# Mutating an antibody Fv against an ABM domain protein

The target is an ABM domain-containing protein from Actinomycetes: MAVVRTTRFQVDPEVVDEFLRRRAVMIDTLRQAFPGLVQARLARVDERTWVDTWLWESAEHVQAALGGAATIPAVPAAFELVSDAEAEQAEVVDAR

The starting binder is an antibody Fv: VH: EVQLVESGGGLVQPGGSLRLSCAASGFTLRNYYTHWVRQAPGKGLEWVGAIYPGIDFINYADSVKGRFTISADTSKNTAYLQMNSLRAEDTAVYYCARDKTGYFKSYFAYWGQGTLVTVSS VL: DIQMTQSPSSLSASVGDRVTITCRASQVIDDKVAWYQQKPGKAPKLLIYAADKLQSGVPSRFSGSGSGTDFTLTISSLQPEDFATYYCQQDYNLAPTFGQGTKVEIK

Residues are numbered sequentially along each chain. Binder residues are marked heavy or light, and all others belong to the target. Every structure and binding outcome here is computed, and none has been measured.

The site has two neighbouring parts. Heavy CDR-H1 and CDR-H2 meet the target's D84–A87 stretch, which runs from a loop into a strand, and R5 on another strand. CDR-H3 and the light chain, with some help from CDR-H2, cover a largely helical surface of A70, P73, P76, F79 and E80.

Each design is built on the current lead and compared with it, beginning with the starting Fv.

## Design 1: heavy G54Q and heavy F104L

Heavy G54, in CDR-H2, forms a backbone-to-backbone hydrogen bond with A87. Heavy F104, in CDR-H3, rests against F79. Should G54Q with F104L be avoided?

Prediction: Yes, computed binding drops sharply.

The Fv can no longer be placed reliably. Glutamine may crowd the close backbone approach that glycine allows, but this pair alone cannot show which mutation is responsible.

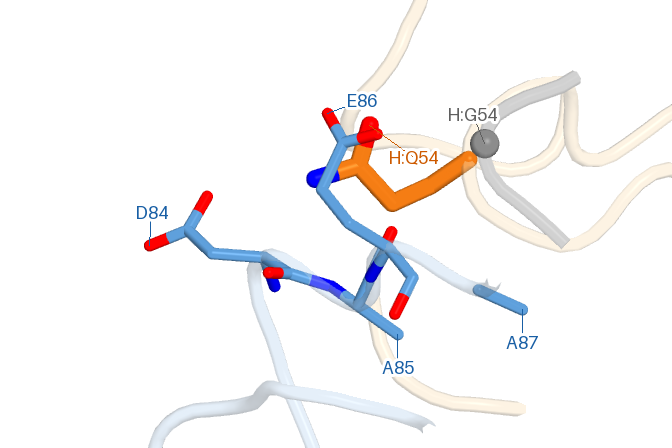
Heavy G54Q is overlaid on the earlier pose near D84–A87, with the old side chain gray, the new one orange and the target blue. These views use one predicted model apiece and draw its polar contacts as dashes; the description keeps to bonds found in a majority of the models.

## Design 2: heavy R30F and heavy Y52I

Heavy R30, in CDR-H1, forms a salt bridge with E86. Heavy Y52, in CDR-H2, lies against A85 and hydrogen-bonds to its backbone. Do R30F and Y52I compromise binding relative to the current lead?

Prediction: Yes, they are expected to weaken it.

The pose changes, and neither new residue keeps a steady hold on the target. Both side chains lack polar groups, so losing the salt bridge, the hydrogen bond or both could explain the result.

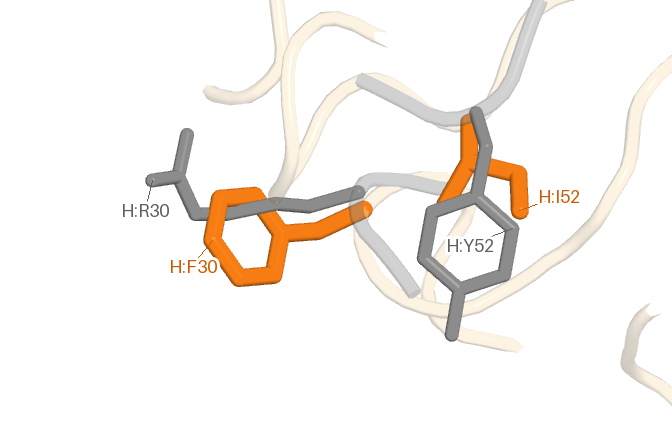
Heavy R30F and Y52I are shown with the old binder overlaid on the new pose, and no target residue is near enough to draw.

## Design 3: heavy R30N and light Y92E

Heavy R30 pairs with E86, while light Y92, in CDR-L3, leans on P73. Is the Fv a worse binder than the current lead after R30N and Y92E?

Prediction: Yes, it is modelled to bind far worse.

No dependable pose emerges. Asparagine lacks arginine's charge and reach, and glutamate brings a charge to a nonpolar proline ring. Either could be costly.

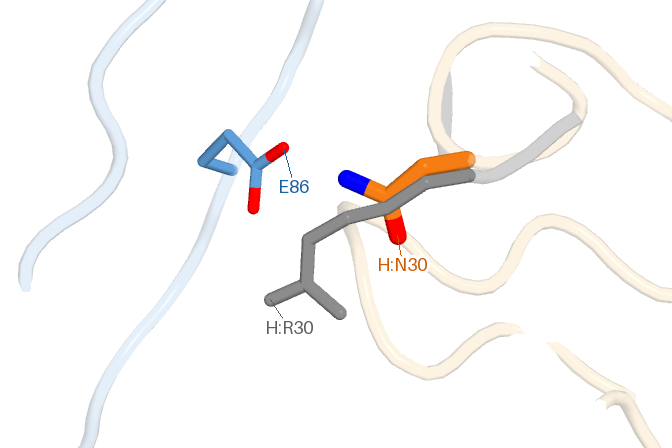
Heavy R30N is overlaid on the earlier pose beside E86.

## Design 4: heavy F104L

The ring of heavy F104 sits against F79. How does F104L alone alter the interaction with the target?

Prediction: It leaves computed binding about the same.

Leucine still touches F79, and light L94 gains a backbone hydrogen bond with A70. A nonpolar side chain seems sufficient here, even without a ring, which points to heavy G54Q as the likelier problem in design 1. The lead keeps heavy F104.

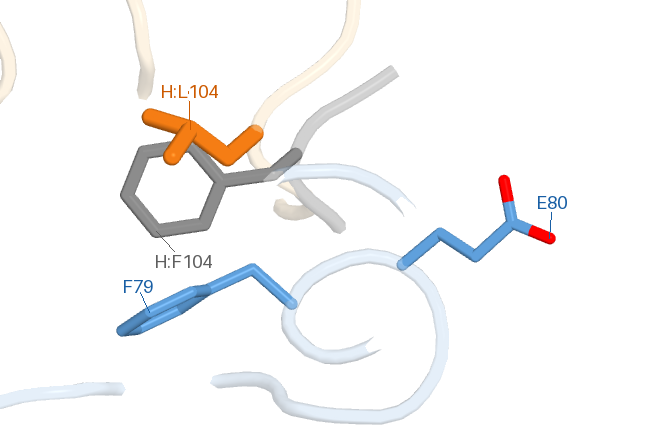
Heavy F104L is shown with F79 and E80.

## Design 5: heavy Y52T and light K32L

Heavy Y52 hydrogen-bonds to the A85 backbone, and light K32, in CDR-L1, forms a salt bridge with E80. Should Y52T with K32L be avoided?

Prediction: Yes, expected binding falls steeply.

The Fv's position becomes uncertain. Threonine has a hydroxyl but is probably too short to stand in for tyrosine. Leucine also removes a charge, so the cost cannot be assigned to either mutation.

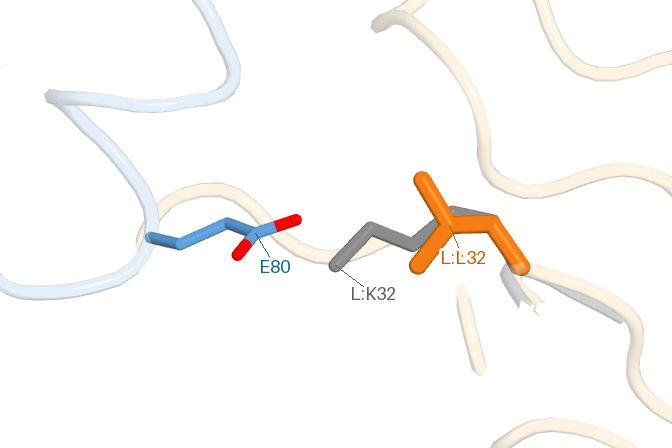
Light K32L is overlaid on the earlier pose beside E80.

## Design 6: heavy Y52I and heavy G54Q

These CDR-H2 residues both hold the target's backbone, heavy Y52 at A85 and heavy G54 at A87. Do Y52I and G54Q together compromise binding?

Prediction: Yes, modelled binding is weaker than the current lead's.

There is no trustworthy pose to inspect. Isoleucine cannot supply tyrosine's hydrogen bond, and glutamine adds bulk close to the strand, so both attachments may suffer.

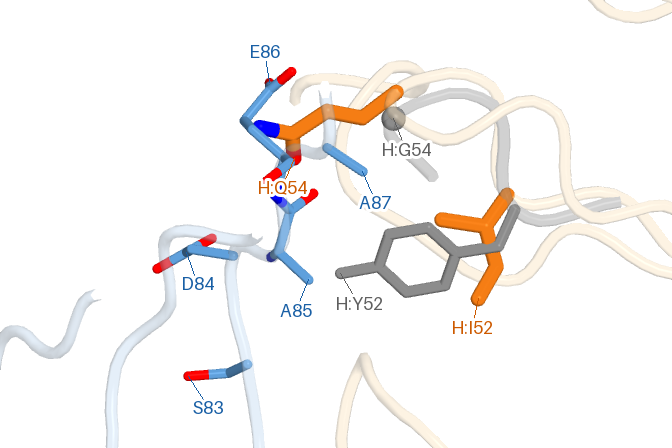
Heavy Y52I and G54Q are overlaid on the earlier pose along S83–A87.

## Design 7: heavy Y103E and light Y92T

Heavy Y103, in CDR-H3, lies across E80, V82 and S83, and light Y92 touches P73. Is the Fv a worse binder after Y103E and Y92T?

Prediction: Yes, it is expected to bind much worse.

The complex has no well-defined arrangement. A glutamate next to E80 could be repelled, although the light-chain mutation may also contribute.

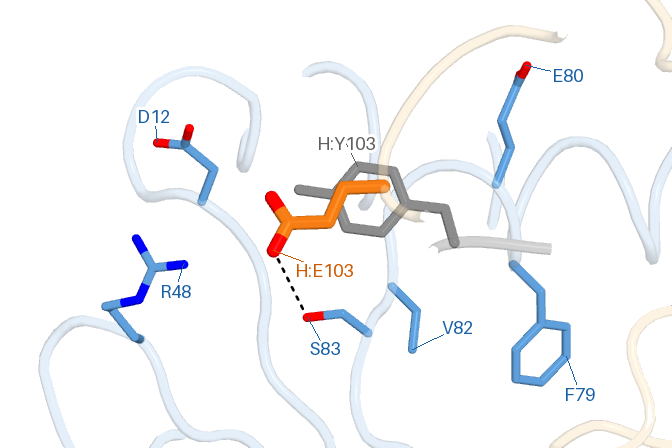
Heavy Y103E is shown with D12, R48, F79, E80, V82 and S83.

## Design 8: light Y92G and light L94I

Within CDR-L3, light Y92 meets P73, and light L94 meets A70 and P76. How do Y92G and L94I alter the interaction?

Prediction: Its modelled strength is essentially unchanged.

Light G92 has no lasting contact, but light I94 now touches T71 and P73. Heavy D56 gains a salt bridge with R5 and heavy F104 reaches P76, while heavy I55 loses its contact with A87. Gains and losses appear to cancel, so the tyrosine is dispensable in this combination. Neither mutation is carried forward.

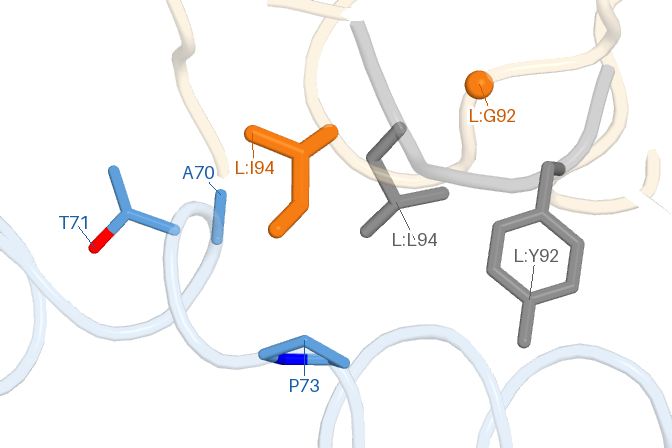
Light Y92G and L94I are shown near A70, T71 and P73, with the old binder overlaid on the new pose.

## Design 9: light A95L

Light A95, in CDR-L3, makes no consistent contact with the target. Should A95L be avoided?

Prediction: No, it greatly boosts computed binding.

Leucine reaches A70, probably covering nonpolar surface that alanine is too short to touch. Heavy F57 gains contact with L66, light N93 meets T71, and light L94 forms a backbone hydrogen bond with A70. The salt bridge between light K32 and E80 disappears, so it seems not to be essential. This design becomes the current lead.

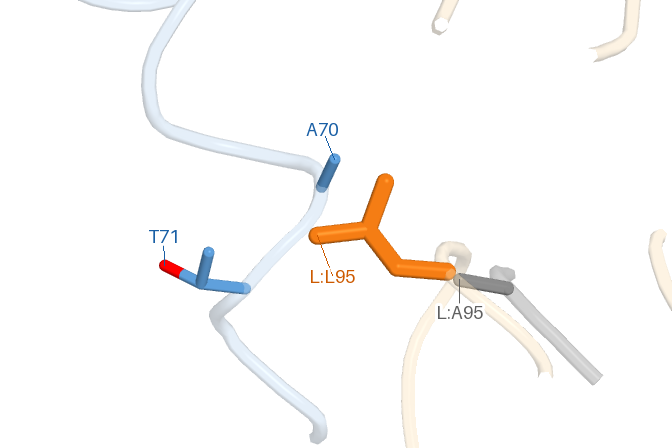
Light A95L is shown with A70 and T71.

## Design 10: heavy K105I

Heavy K105, in CDR-H3, lies against E80 and forms a salt bridge with it. Does K105I compromise binding relative to the current lead?

Prediction: Yes, a large loss is expected.

The Fv finds no reliable placement. Isoleucine is shorter, branched and uncharged, and probably a poor neighbour for an acidic side chain. The lead keeps its lysine.

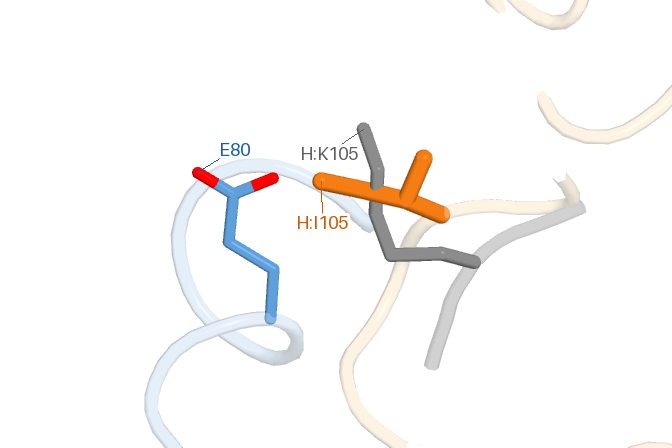
Heavy K105I is overlaid on the earlier pose beside E80.

## Design 11: heavy Y52H

Heavy Y52 both covers A85 and hydrogen-bonds to its backbone. Is the Fv a worse binder after Y52H?

Prediction: Yes, its computed binding is far weaker.

The pose becomes unreliable, this time through a mutation at heavy 52 alone. Histidine is aromatic and can form hydrogen bonds, but it is shorter than tyrosine. Together with the isoleucine and threonine designs, this suggests that tyrosine's particular shape and reach matter.

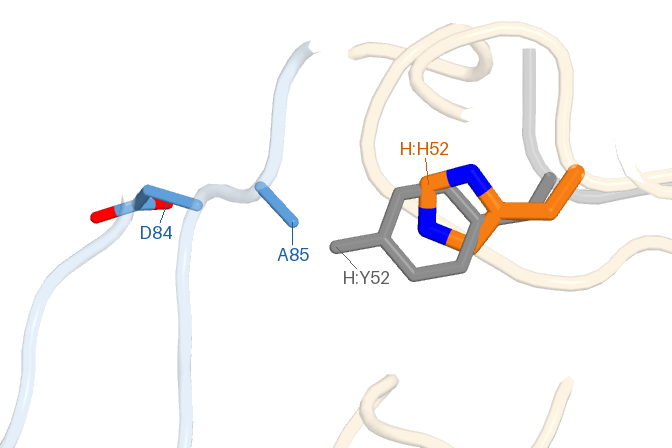
Heavy Y52H is shown with D84 and A85.

## Design 12: heavy I55R and heavy Y103Q

Heavy I55, in CDR-H2, lies along A85, E86 and A87, and its backbone hydrogen-bonds to R5. Heavy Y103 now touches only E80. How do I55R and Y103Q alter the interaction?

Prediction: It is expected to be greatly diminished.

No convincing pose is found. Arginine would put a long, positive side chain into a snug spot near R5, a plausible cause, though heavy Y103Q cannot be ruled out.

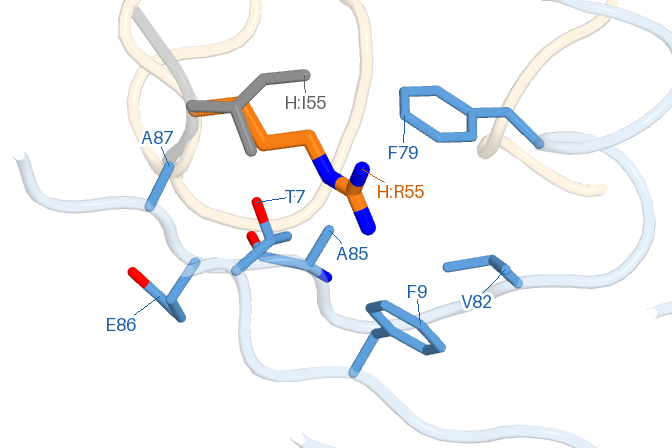
Heavy I55R is overlaid on the earlier pose among T7, F9, F79, V82 and A85–A87.

## Design 13: heavy N31T and heavy Y103G

Heavy N31, in CDR-H1, touches D84 and hydrogen-bonds to E86 and the A85 backbone. Heavy Y103 rests on E80. Should N31T with Y103G be avoided?

Prediction: No, modelled binding improves.

Heavy T31 sits against D84 and hydrogen-bonds to it, while heavy G103 only grazes F79 and V82. Removing the ring might let CDR-H3 settle more easily, but the contacts do not clearly explain the gain, and neither mutation is tested alone. Both enter the current lead.

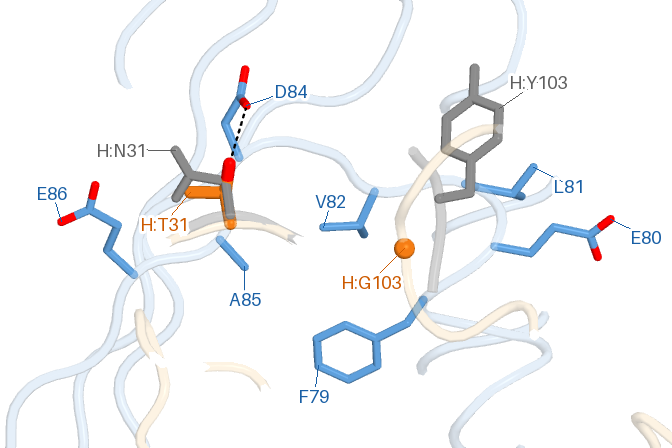
Heavy N31T and Y103G are shown with F79–V82 and D84–E86.

## Design 14: heavy G54E and heavy G103F

Heavy G54 makes its backbone hydrogen bond with A87, and heavy G103 just brushes F79 and V82. Do G54E and G103F compromise binding?

Prediction: Yes, computed binding is severely reduced.

The Fv again lacks a credible pose. Glutamate may crowd the strand and repel E86, and phenylalanine puts bulk back into CDR-H3. Their effects cannot be separated.

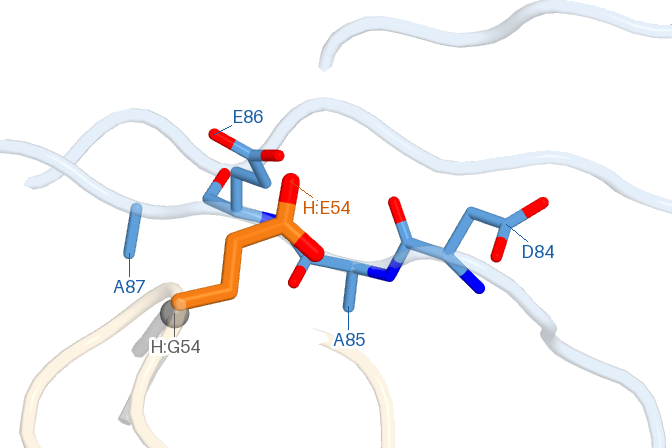
Heavy G54E is overlaid on the earlier pose near D84–A87.

## Design 15: heavy I55L and light N93I

Heavy I55 lines A85–A87, with its backbone bonded to R5. Light N93, in CDR-L3, touches T71. Is the Fv a worse binder after I55L and N93I?

Prediction: No, it is expected to bind better.

Heavy L55 keeps the same contacts, and light I93 touches P73 as well as T71. Heavy T31 loses its hydrogen bond to D84 but gains contact with E86. Extra nonpolar cover on P73 may help, although the credit belongs to the pair. Both mutations are kept.

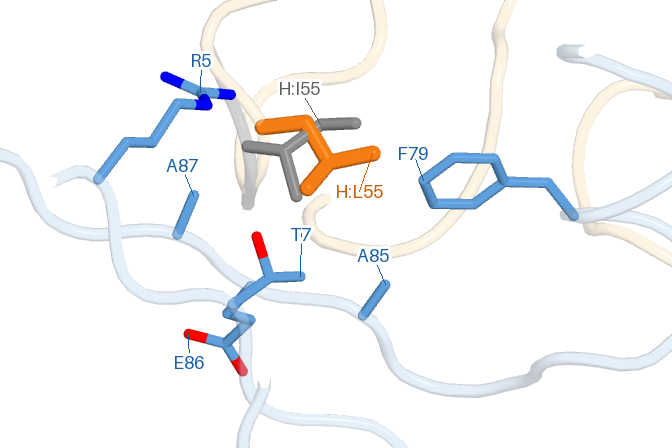
Heavy I55L is shown with R5, T7, F79 and A85–A87.

## What this target wants from a binder

Design 15 is the best overall, with a confidently modelled interface and far better predicted binding than the start. It carries heavy N31T, I55L and Y103G, and light N93I and A95L.

Its sequence is: VH: EVQLVESGGGLVQPGGSLRLSCAASGFTLRTYYTHWVRQAPGKGLEWVGAIYPGLDFINYADSVKGRFTISADTSKNTAYLQMNSLRAEDTAVYYCARDKTGGFKSYFAYWGQGTLVTVSS VL: DIQMTQSPSSLSASVGDRVTITCRASQVIDDKVAWYQQKPGKAPKLLIYAADKLQSGVPSRFSGSGSGTDFTLTISSLQPEDFATYYCQQDYILLPTFGQGTKVEIK

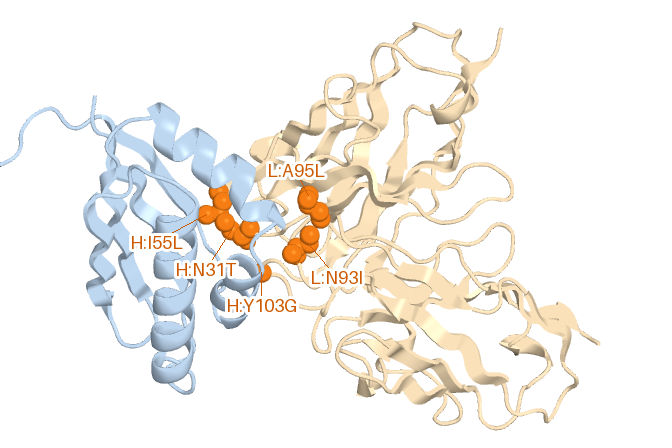
The final complex has the target in pale blue, the binder in pale orange and the side chains that differ from the start as orange spheres.

Along D84–A87, the predictions favor a precise fit to the target's backbone. That means tyrosine at heavy 52 for A85, glycine at heavy 54 for A87, and leucine or isoleucine at heavy 55 near R5. Heavy R30 supplies a positive charge for E86, and the compact heavy T31 fits against D84 and E86.

On the helical surface, they favor nonpolar side chains. Light L95 against A70 is the clearest single gain. Light I93 covers T71 and P73, with light Y92 also on P73, and light L94 touches A70 and P76. Heavy F57 meets L66 and A69, while heavy F104 meets P76 and F79, and leucine is tolerated in its place. Lysine is preferred at heavy 105 beside E80, even though the final model shows contact there without a salt bridge. Heavy 103 can be as small as glycine.

The predictions argue most directly against histidine at heavy 52 and isoleucine at heavy 105, each tested alone. Paired mutations give less certain warnings against replacing heavy R30, adding a side chain at heavy 54, putting arginine at heavy 55, or placing an acid next to E80 or P73.